Researcher: The target is bacterial Sigma-70 region 2: MTWDTVALIGRAHQGDKEARDILFHENTGLIYSVAHRFLGRGAEMEDLFQIGSIGLLKAVDKFDLSYDVKFSTYAVPMIAGEIKRFLRDDGMLKVSRSIKRKSISHL

The starting nanobody, numbered sequentially along its chain, is: QVQLQESGGGLVEAGGSLRLSCLGSGLISSIVATGWFRQAPGKEREFVASITWETGATNYADSVKGRFTISRDNAKNTVYLQMSSLKPEDTAVYYCAGALLGSPDVWGQGTQVTVSS

Structure prediction before any mutation:
């Protein structure tokens, strides 16, 4: 794990919103990588990205540097878990673009 | 305004041990993590070890894992690097760095460690 990641996580956990935003934006590639595995199941990439972003933000907020793993190792299951939950619930109901109404923008 | 000052460098024979200290002063409550870095002549500065303020979590470069230990003493505002089983390739200027809340990183001026064979 790099010093920059250690420093950003420490700052984010102490309430530095800019550090939290940097961590999010530097790791959006993880969301796309994970979401790609779920394409073709009735949700578009845009929706999967928005749902996966919830998982990435949870990973940023909950990651403990004492876990002795890379941040990506922790974050990928969190992202996948959010997408899996979304698709399971969507399978019971037709889901439209209503997921966009949930406020990712409150970042 | 945080200042960091390293001490404890010197000349030591291969296989020996040395403890470096990083003393913090000023607004030290803004430090969220402290790291040790080193730079040998003609090489880029490299990460050695880090420790977090909140949890005390440590991280080490592969080249020093098992030989170096980072620790802290909050009452003395000091972070230590205990170096053991030293090798000539550990010869470098060692710097401590502090990640700060709301400010760029702060760096000490460095302390020389020389390991003779």
């Amino acid at each position: 794990m790099t010093w920059d990641t250690v420093a950003l996580i420490g700052r984010a956990h102490q309430g530095d919103k800019e550090a939290r935003d940097i961590l999010f934006h530097e790791n959006t590639g993880l969301i796309y990588s994970v979401a790609h595995r779920f394409l073709g199941r009735g949700a578009e990439m845009e929706d999967l990205f928005q749902i996966g972003s919830i998982g990435l933000l949870k990973a940023v907020d909950k990651f403990d540097l004492s876990y002795d793993v890379k941040f990506s190792t922790y974050a990928v299951p969190m992202i996948a878990g959010e997408i899996k939950r979304f698709l399971r619930d969507d399978g019971m109901l037709k889901v439209s673009r209503s997921i966009k109404r949930k406020s990712i923008s409150h970042l | 305004q945080v200042q960091l000052q390293e001490s404890g460098g010197g000349l030591v024979e291969a296989g020996g041990s040395l403890r470096l200290s990083c003393l913090g002063s000023g607004l030290i409550s803004s430090i969220v993590a402290t790291g040790w870095f080193r730079q040998a002549p003609g090489k880029e500065r490299e990460f050695v070890a880090s420790i977090t303020w909140e949890t005390g979590a440590t991280n080490y470069a592969d080249s020093v894992k098992g030989r170096f230990t980072i620790s802290r003493d909050n009452a003395k505002n000091t972070v230590y690097l205990q170096m053991s089983s030293l090798k000539p390739e550990d010869t470098a200027v060692y710097y401590c760095a502090g990640a700060l809340l709301g400010s760029p990183d702060v760096w000490g001026q460095g302390t020389q460690v020389t390991v003779s064979s």

Modeller: Every structure and binding effect here comes from computation rather than measurement.

Researcher: The first variant is A33→L/L101→I, in the binder's CDR1 and CDR3. What do the original residues touch, and what happens?

Modeller: The starting design has no reliable placement, so their contacts are unknown. The variant is expected to be a stronger binder and becomes the working design. L33 rests against the target's W3, V6 and A7, and I101 against its Q14. Leucine plausibly covers that hydrophobic helical patch better than alanine, though either substitution could account for the gain.

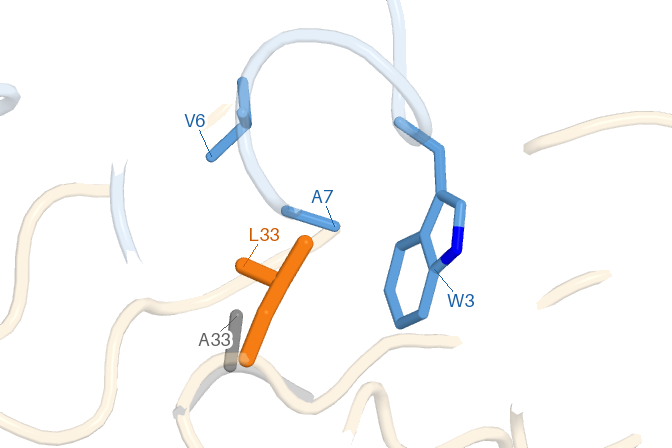
A33→L beside target W3, V6 and A7, with the old side chain gray, the new one orange and target residues blue. Only one of the repeated predictions is pictured each time, with dashes for its possible hydrogen bonds; some don't hold up in repeat predictions, and the text doesn't count them.

Researcher: What about I101→H, replacing the residue against target Q14?

Modeller: It ranks lower, and the binder no longer settles into a dependable pose. A flat, polar ring may fit this spot less well than a compact, branched side chain.

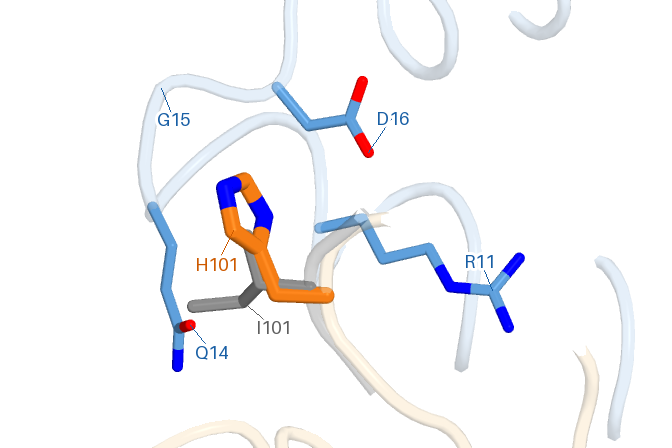
I101→H with target R11, Q14, G15 and D16.

Researcher: And I101→D, at the same Q14 contact?

Modeller: That is predicted to weaken binding sharply, again leaving the placement uncertain. Aspartate removes nonpolar surface and may be repelled by the target's nearby D16.

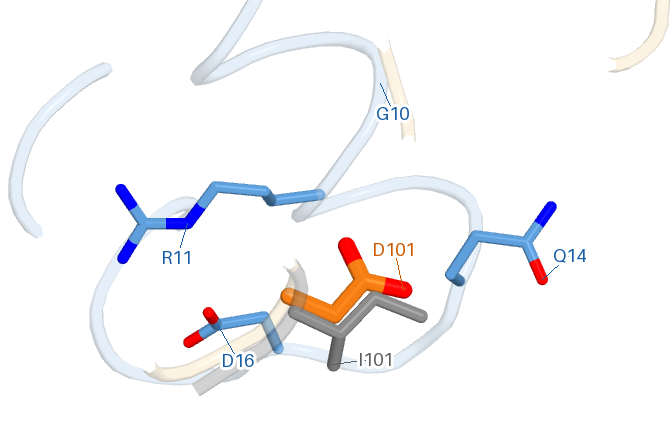
I101→D laid onto the earlier pose, with target G10, R11, Q14 and D16.

Researcher: How does I101→T compare with isoleucine against Q14?

Modeller: The prediction is essentially unchanged, and I101 stays. Threonine only grazes Q14, so close packing there seems dispensable. Like isoleucine, it is uncharged and branches next to the backbone, which may help shape the loop.

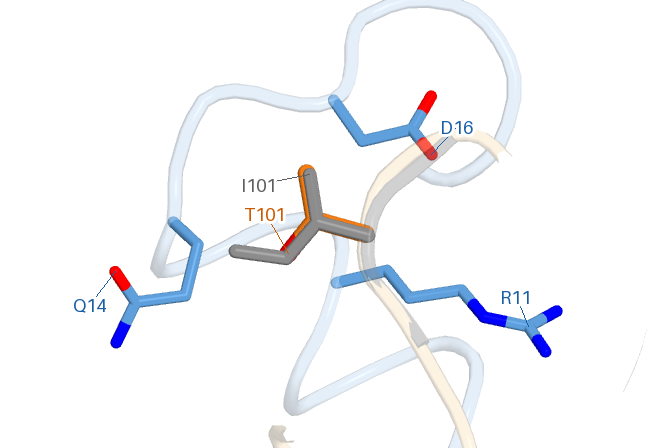
I101→T with target R11, Q14 and D16.

Researcher: Next is S50→Y/A97→K, in CDR2 and CDR3. Both old residues lie against target W3.

Modeller: The pair comes out ahead in the prediction and joins the working design. Y50 contacts W3 and V6 and hydrogen-bonds to the backbone of target M1, while K97 lies against W3. The binder's F47 loses W3, and its E54 loses a hydrogen bond to Q14. The larger side chains probably enclose the tryptophan better, but their contributions can't be separated here.

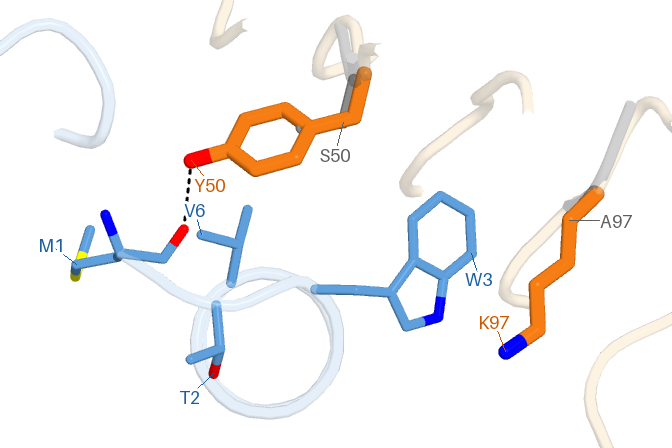
S50→Y/A97→K with target M1, T2, W3 and V6.

Researcher: The binder's A99, in CDR3, also touches W3. What does A99→T do?

Modeller: It ranks far lower, with no trustworthy pose. The space beside the tryptophan may admit a methyl group but not a branched, polar side chain.

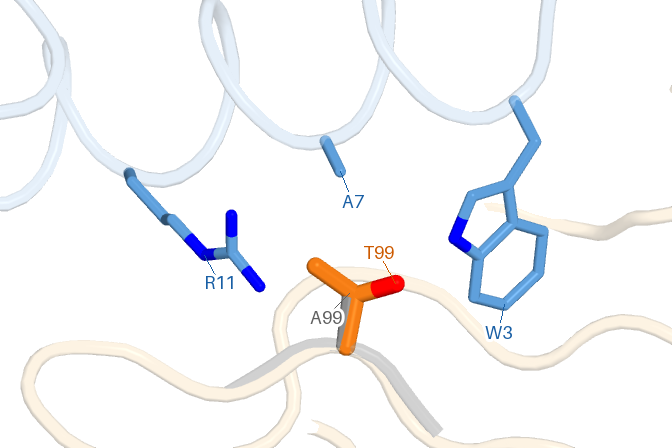
A99→T laid onto the earlier pose, with target W3, A7 and R11.

Researcher: What if K97→M changes the lysine lying against W3?

Modeller: Methionine is predicted to impair binding severely, although it still touches W3. The binder's L33 loses A7 and its A99 loses W3, while V32 gains Q14, F47 regains W3, and Y50 hydrogen-bonds to the backbone of target L65. Since the two side chains are similar in length, lysine's charge may matter, perhaps through attraction to the aromatic ring.

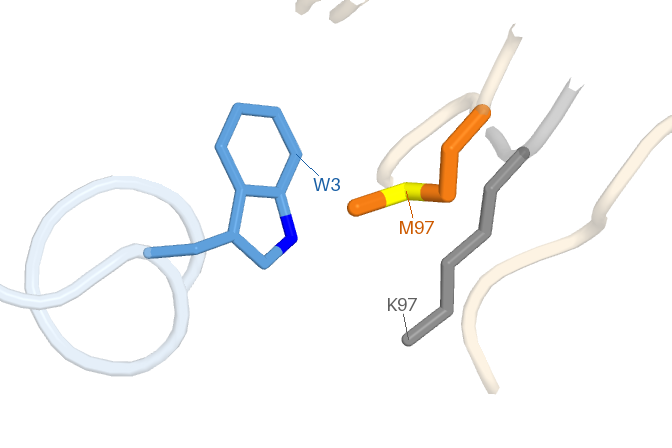
K97→M with target W3.

Researcher: How does L33→W fare, where leucine covers target W3, V6 and A7?

Modeller: It is expected to be a much weaker binder, and its position on the target becomes unclear. Tryptophan is hydrophobic too, but probably too bulky for this space.

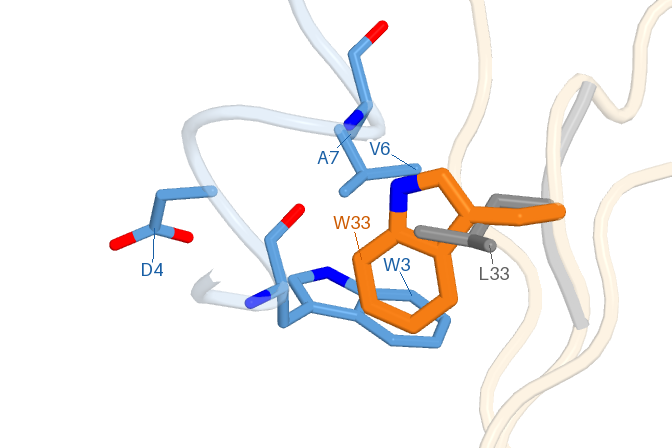
L33→W laid onto the earlier pose, with target W3, D4, V6 and A7.

Researcher: Then L33→I/D105→A. L33 covers that same patch, and D105, in CDR3, hydrogen-bonds to W3 and forms a salt bridge with target R11, while sitting near the like-charged D4.

Modeller: This comes out far behind in the prediction, without a settled pose. Alanine can make neither polar interaction, and isoleucine's earlier branch may fit the patch poorly. Either could be responsible.

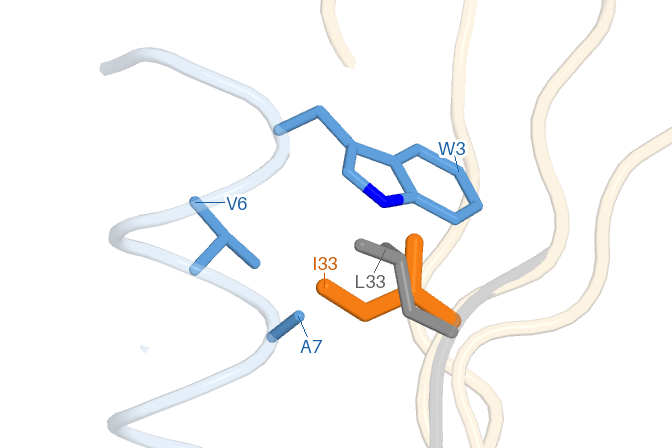
L33→I laid onto the earlier pose, with target W3, V6 and A7.

Researcher: What about L33→V/Y50→F? L33 reaches W3, V6 and A7, while Y50 touches W3 and V6 and bonds to M1's backbone.

Modeller: Together they are predicted to weaken binding. V33 no longer reaches A7, and F50 keeps only V6, having no hydroxyl to offer M1. The binder's V32 picks up Q14, which apparently doesn't make up for the losses at the two positions.

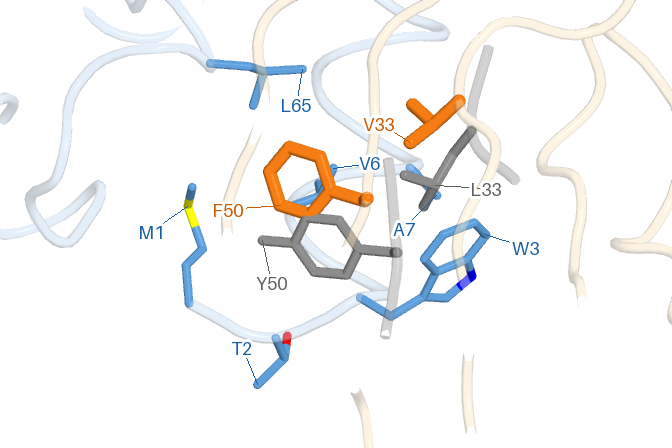
L33→V/Y50→F with target M1, T2, W3, V6, A7 and L65.

Researcher: S103, in CDR3, only brushes target R11. Does S103→H matter?

Modeller: It ranks about level, so serine stays. Histidine makes just as little contact with R11, suggesting that this position lies at the fringe of the interface.

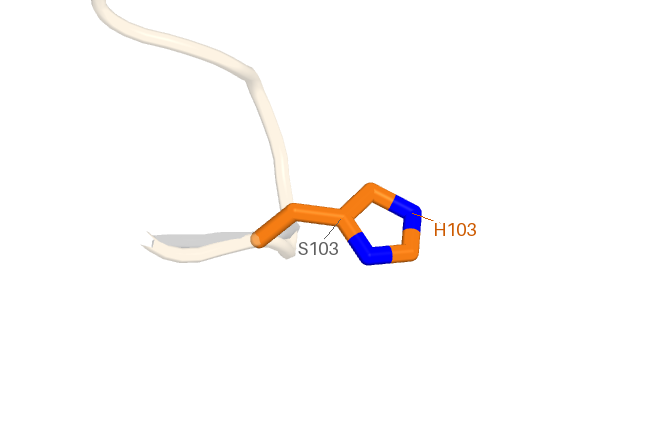
S103→H, with no target residue close enough to be drawn.

Researcher: And L33→A/D105→A, changing the leucine on W3, V6 and A7 and the aspartate that bonds to W3 and R11?

Modeller: The variant ranks much lower, and the binder shifts on the target. A33 retains only W3, and A105 has no consistent partner. Losing both hydrophobic coverage and polar anchoring probably explains it, in unknown proportions.

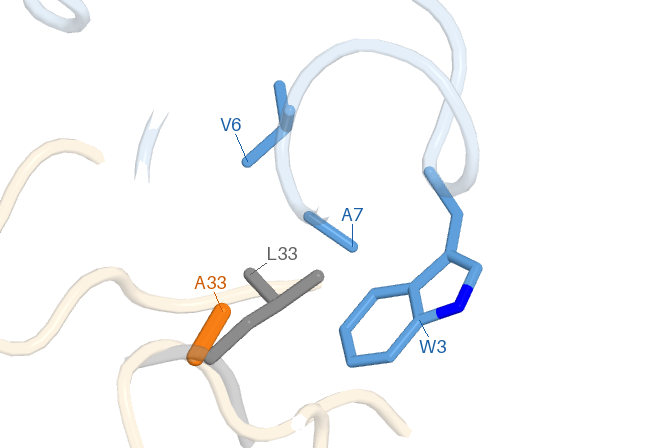
L33→A with target W3, V6 and A7.

Researcher: What does D105→E do on its own, given aspartate's bonds to W3 and R11 and its closeness to D4?

Modeller: It is predicted to strengthen binding and is carried forward. E105 keeps the W3 hydrogen bond and now packs against that residue too, still near D4. The R11 salt bridge disappears, as does a hydrogen bond from the binder's L100 backbone to R11. The extra methylene may improve the fit around W3 enough to outweigh both.

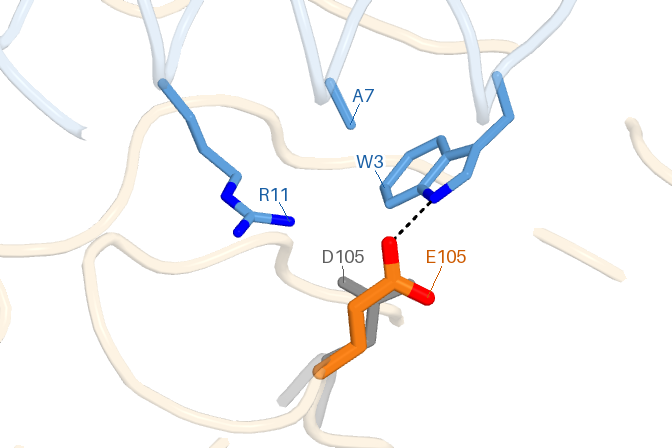
D105→E with target W3, A7 and R11.

Researcher: Next is V32→L/I101→R. V32, in CDR1, sits against target G10 and R11, and I101 against Q14.

Modeller: That combination falls far behind in the prediction. L32 keeps only G10, and R101 still touches Q14. In CDR2, T52 loses target L65 and E54 loses its hydrogen bond to H13, though T55 gains S66. One or both longer side chains may nudge the neighbouring loop out of place.

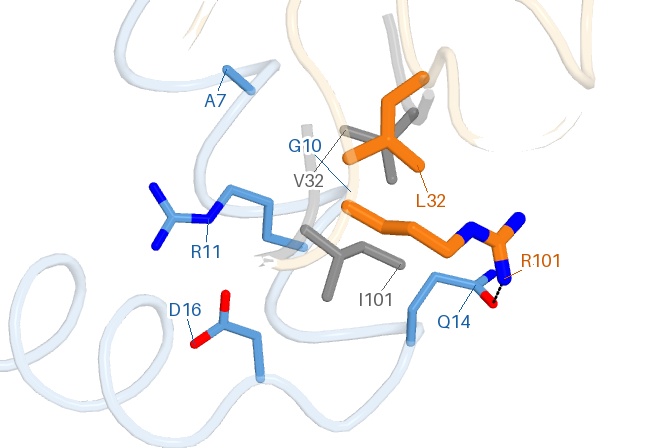
V32→L/I101→R with target A7, G10, R11, Q14 and D16.

Researcher: How about L33→P/T52→P? L33 covers W3, V6 and A7, and T52 leans on target L65.

Modeller: A much weaker binder is expected, and no clear pose emerges. Proline restricts the backbone and removes its amide hydrogen, so either substitution could distort the strand supporting its loop.

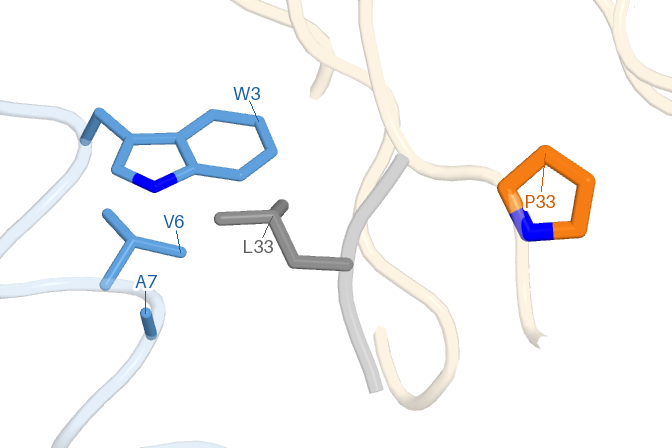
L33→P laid onto the earlier pose, with target W3, V6 and A7.

Researcher: L100, in CDR3, makes only glancing contact with target R11. What happens with L100→I?

Modeller: It is predicted to impair binding greatly, and the placement becomes unreliable. The contacts don't explain this. Moving the branch closer to the backbone might change the loop's shape.

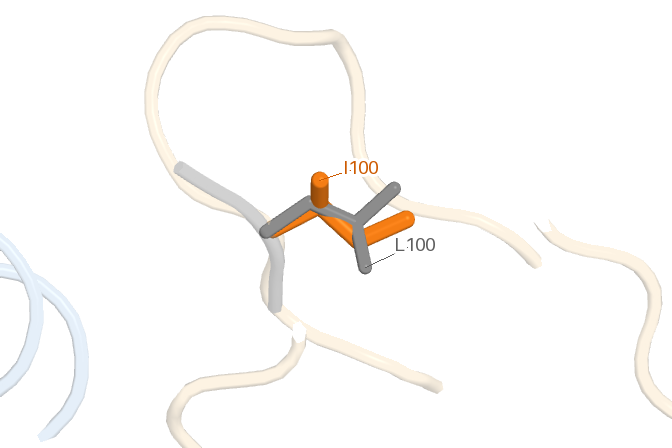
L100→I laid onto the earlier pose, with no target residue close enough to be drawn.

Researcher: And V32→L/E54→K? V32 contacts target G10 and R11, and E54 hydrogen-bonds to H13.

Modeller: This ranks far lower, with the binder in a different pose. L32 now meets target H25, while K54 lies against E18 and bonds to it through its own backbone. Extra bulk at 32, the reversed charge at 54, or both may disfavor the earlier arrangement.

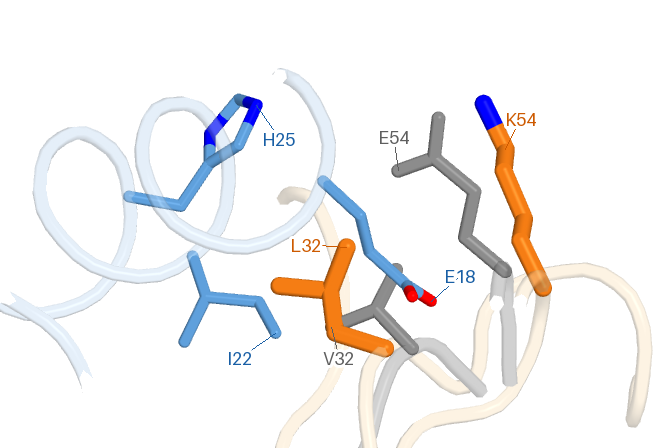
V32→L/E54→K with the old binder laid onto the new pose, beside target E18, I22 and H25.

Researcher: What about G102→R, in CDR3, where glycine hardly reaches target D16?

Modeller: Arginine is predicted to improve binding and enters the working design. R102 hydrogen-bonds to the backbone of target G15, packs against D16 and bonds to D16 through its own backbone. I101 gains a D16 contact as well. The long side chain seems to extend the interface onto this target loop, where its charge may also suit the acidic neighbour.

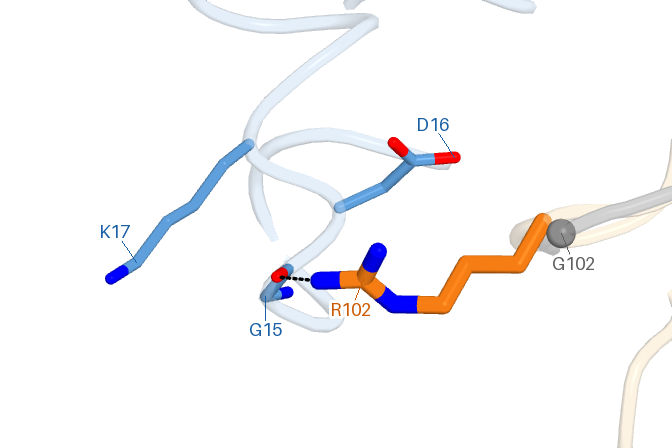
G102→R with target G15, D16 and K17.

Researcher: Which design is best overall?

Modeller: That one, carrying A33→L/S50→Y/A97→K/L101→I/G102→R/D105→E. It ranks far above the start and has a confidently predicted interface. Its sequence is: QVQLQESGGGLVEAGGSLRLSCLGSGLISSIVLTGWFRQAPGKEREFVAYITWETGATNYADSVKGRFTISRDNAKNTVYLQMSSLKPEDTAVYYCKGALIRSPEVWGQGTQVTVSS

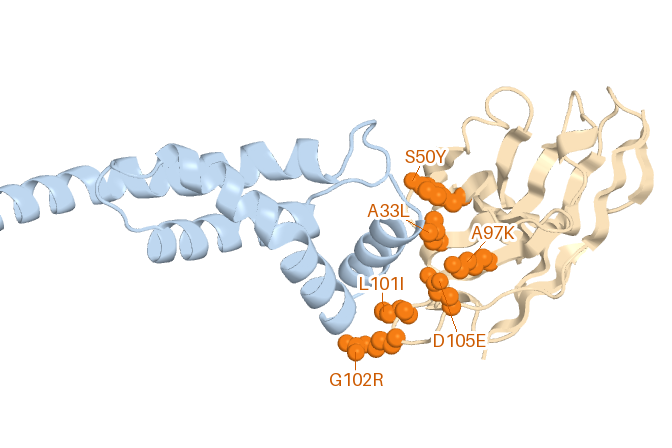
The whole final complex, with the target pale blue, the binder pale orange and side chains that differ from the start as orange spheres.

Researcher: So what does this target want from a binder?

Modeller: The predictions favor a close fit around the target's W3. The binder surrounds it with L33, framework F37, Y50, K97, A99 and E105. That suggests a medium-sized hydrophobic residue at 33 that also reaches V6 and A7, and an aromatic one at 50 with a hydroxyl for M1's backbone, which N59 also bonds to. Lysine is preferred to methionine at 97, alanine to threonine at 99, and glutamate to aspartate at 105.

Further along the target, the modelled interface uses the binder's V32 against G10 and R11, T52 against L65, and E54 bonded to H13. Position 101 favors an uncharged, branched residue beside Q14, and 102 an arginine reaching G15 and D16.

The predictions argue against tryptophan at 33, histidine or aspartate at 101, and isoleucine at 100. Leucine at 32, arginine at 101, lysine at 54, alanine at 105, phenylalanine at 50 and prolines at 33 and 52 also look unfavorable, as do isoleucine, valine and alanine at 33, although the evidence for all of these comes from paired substitutions.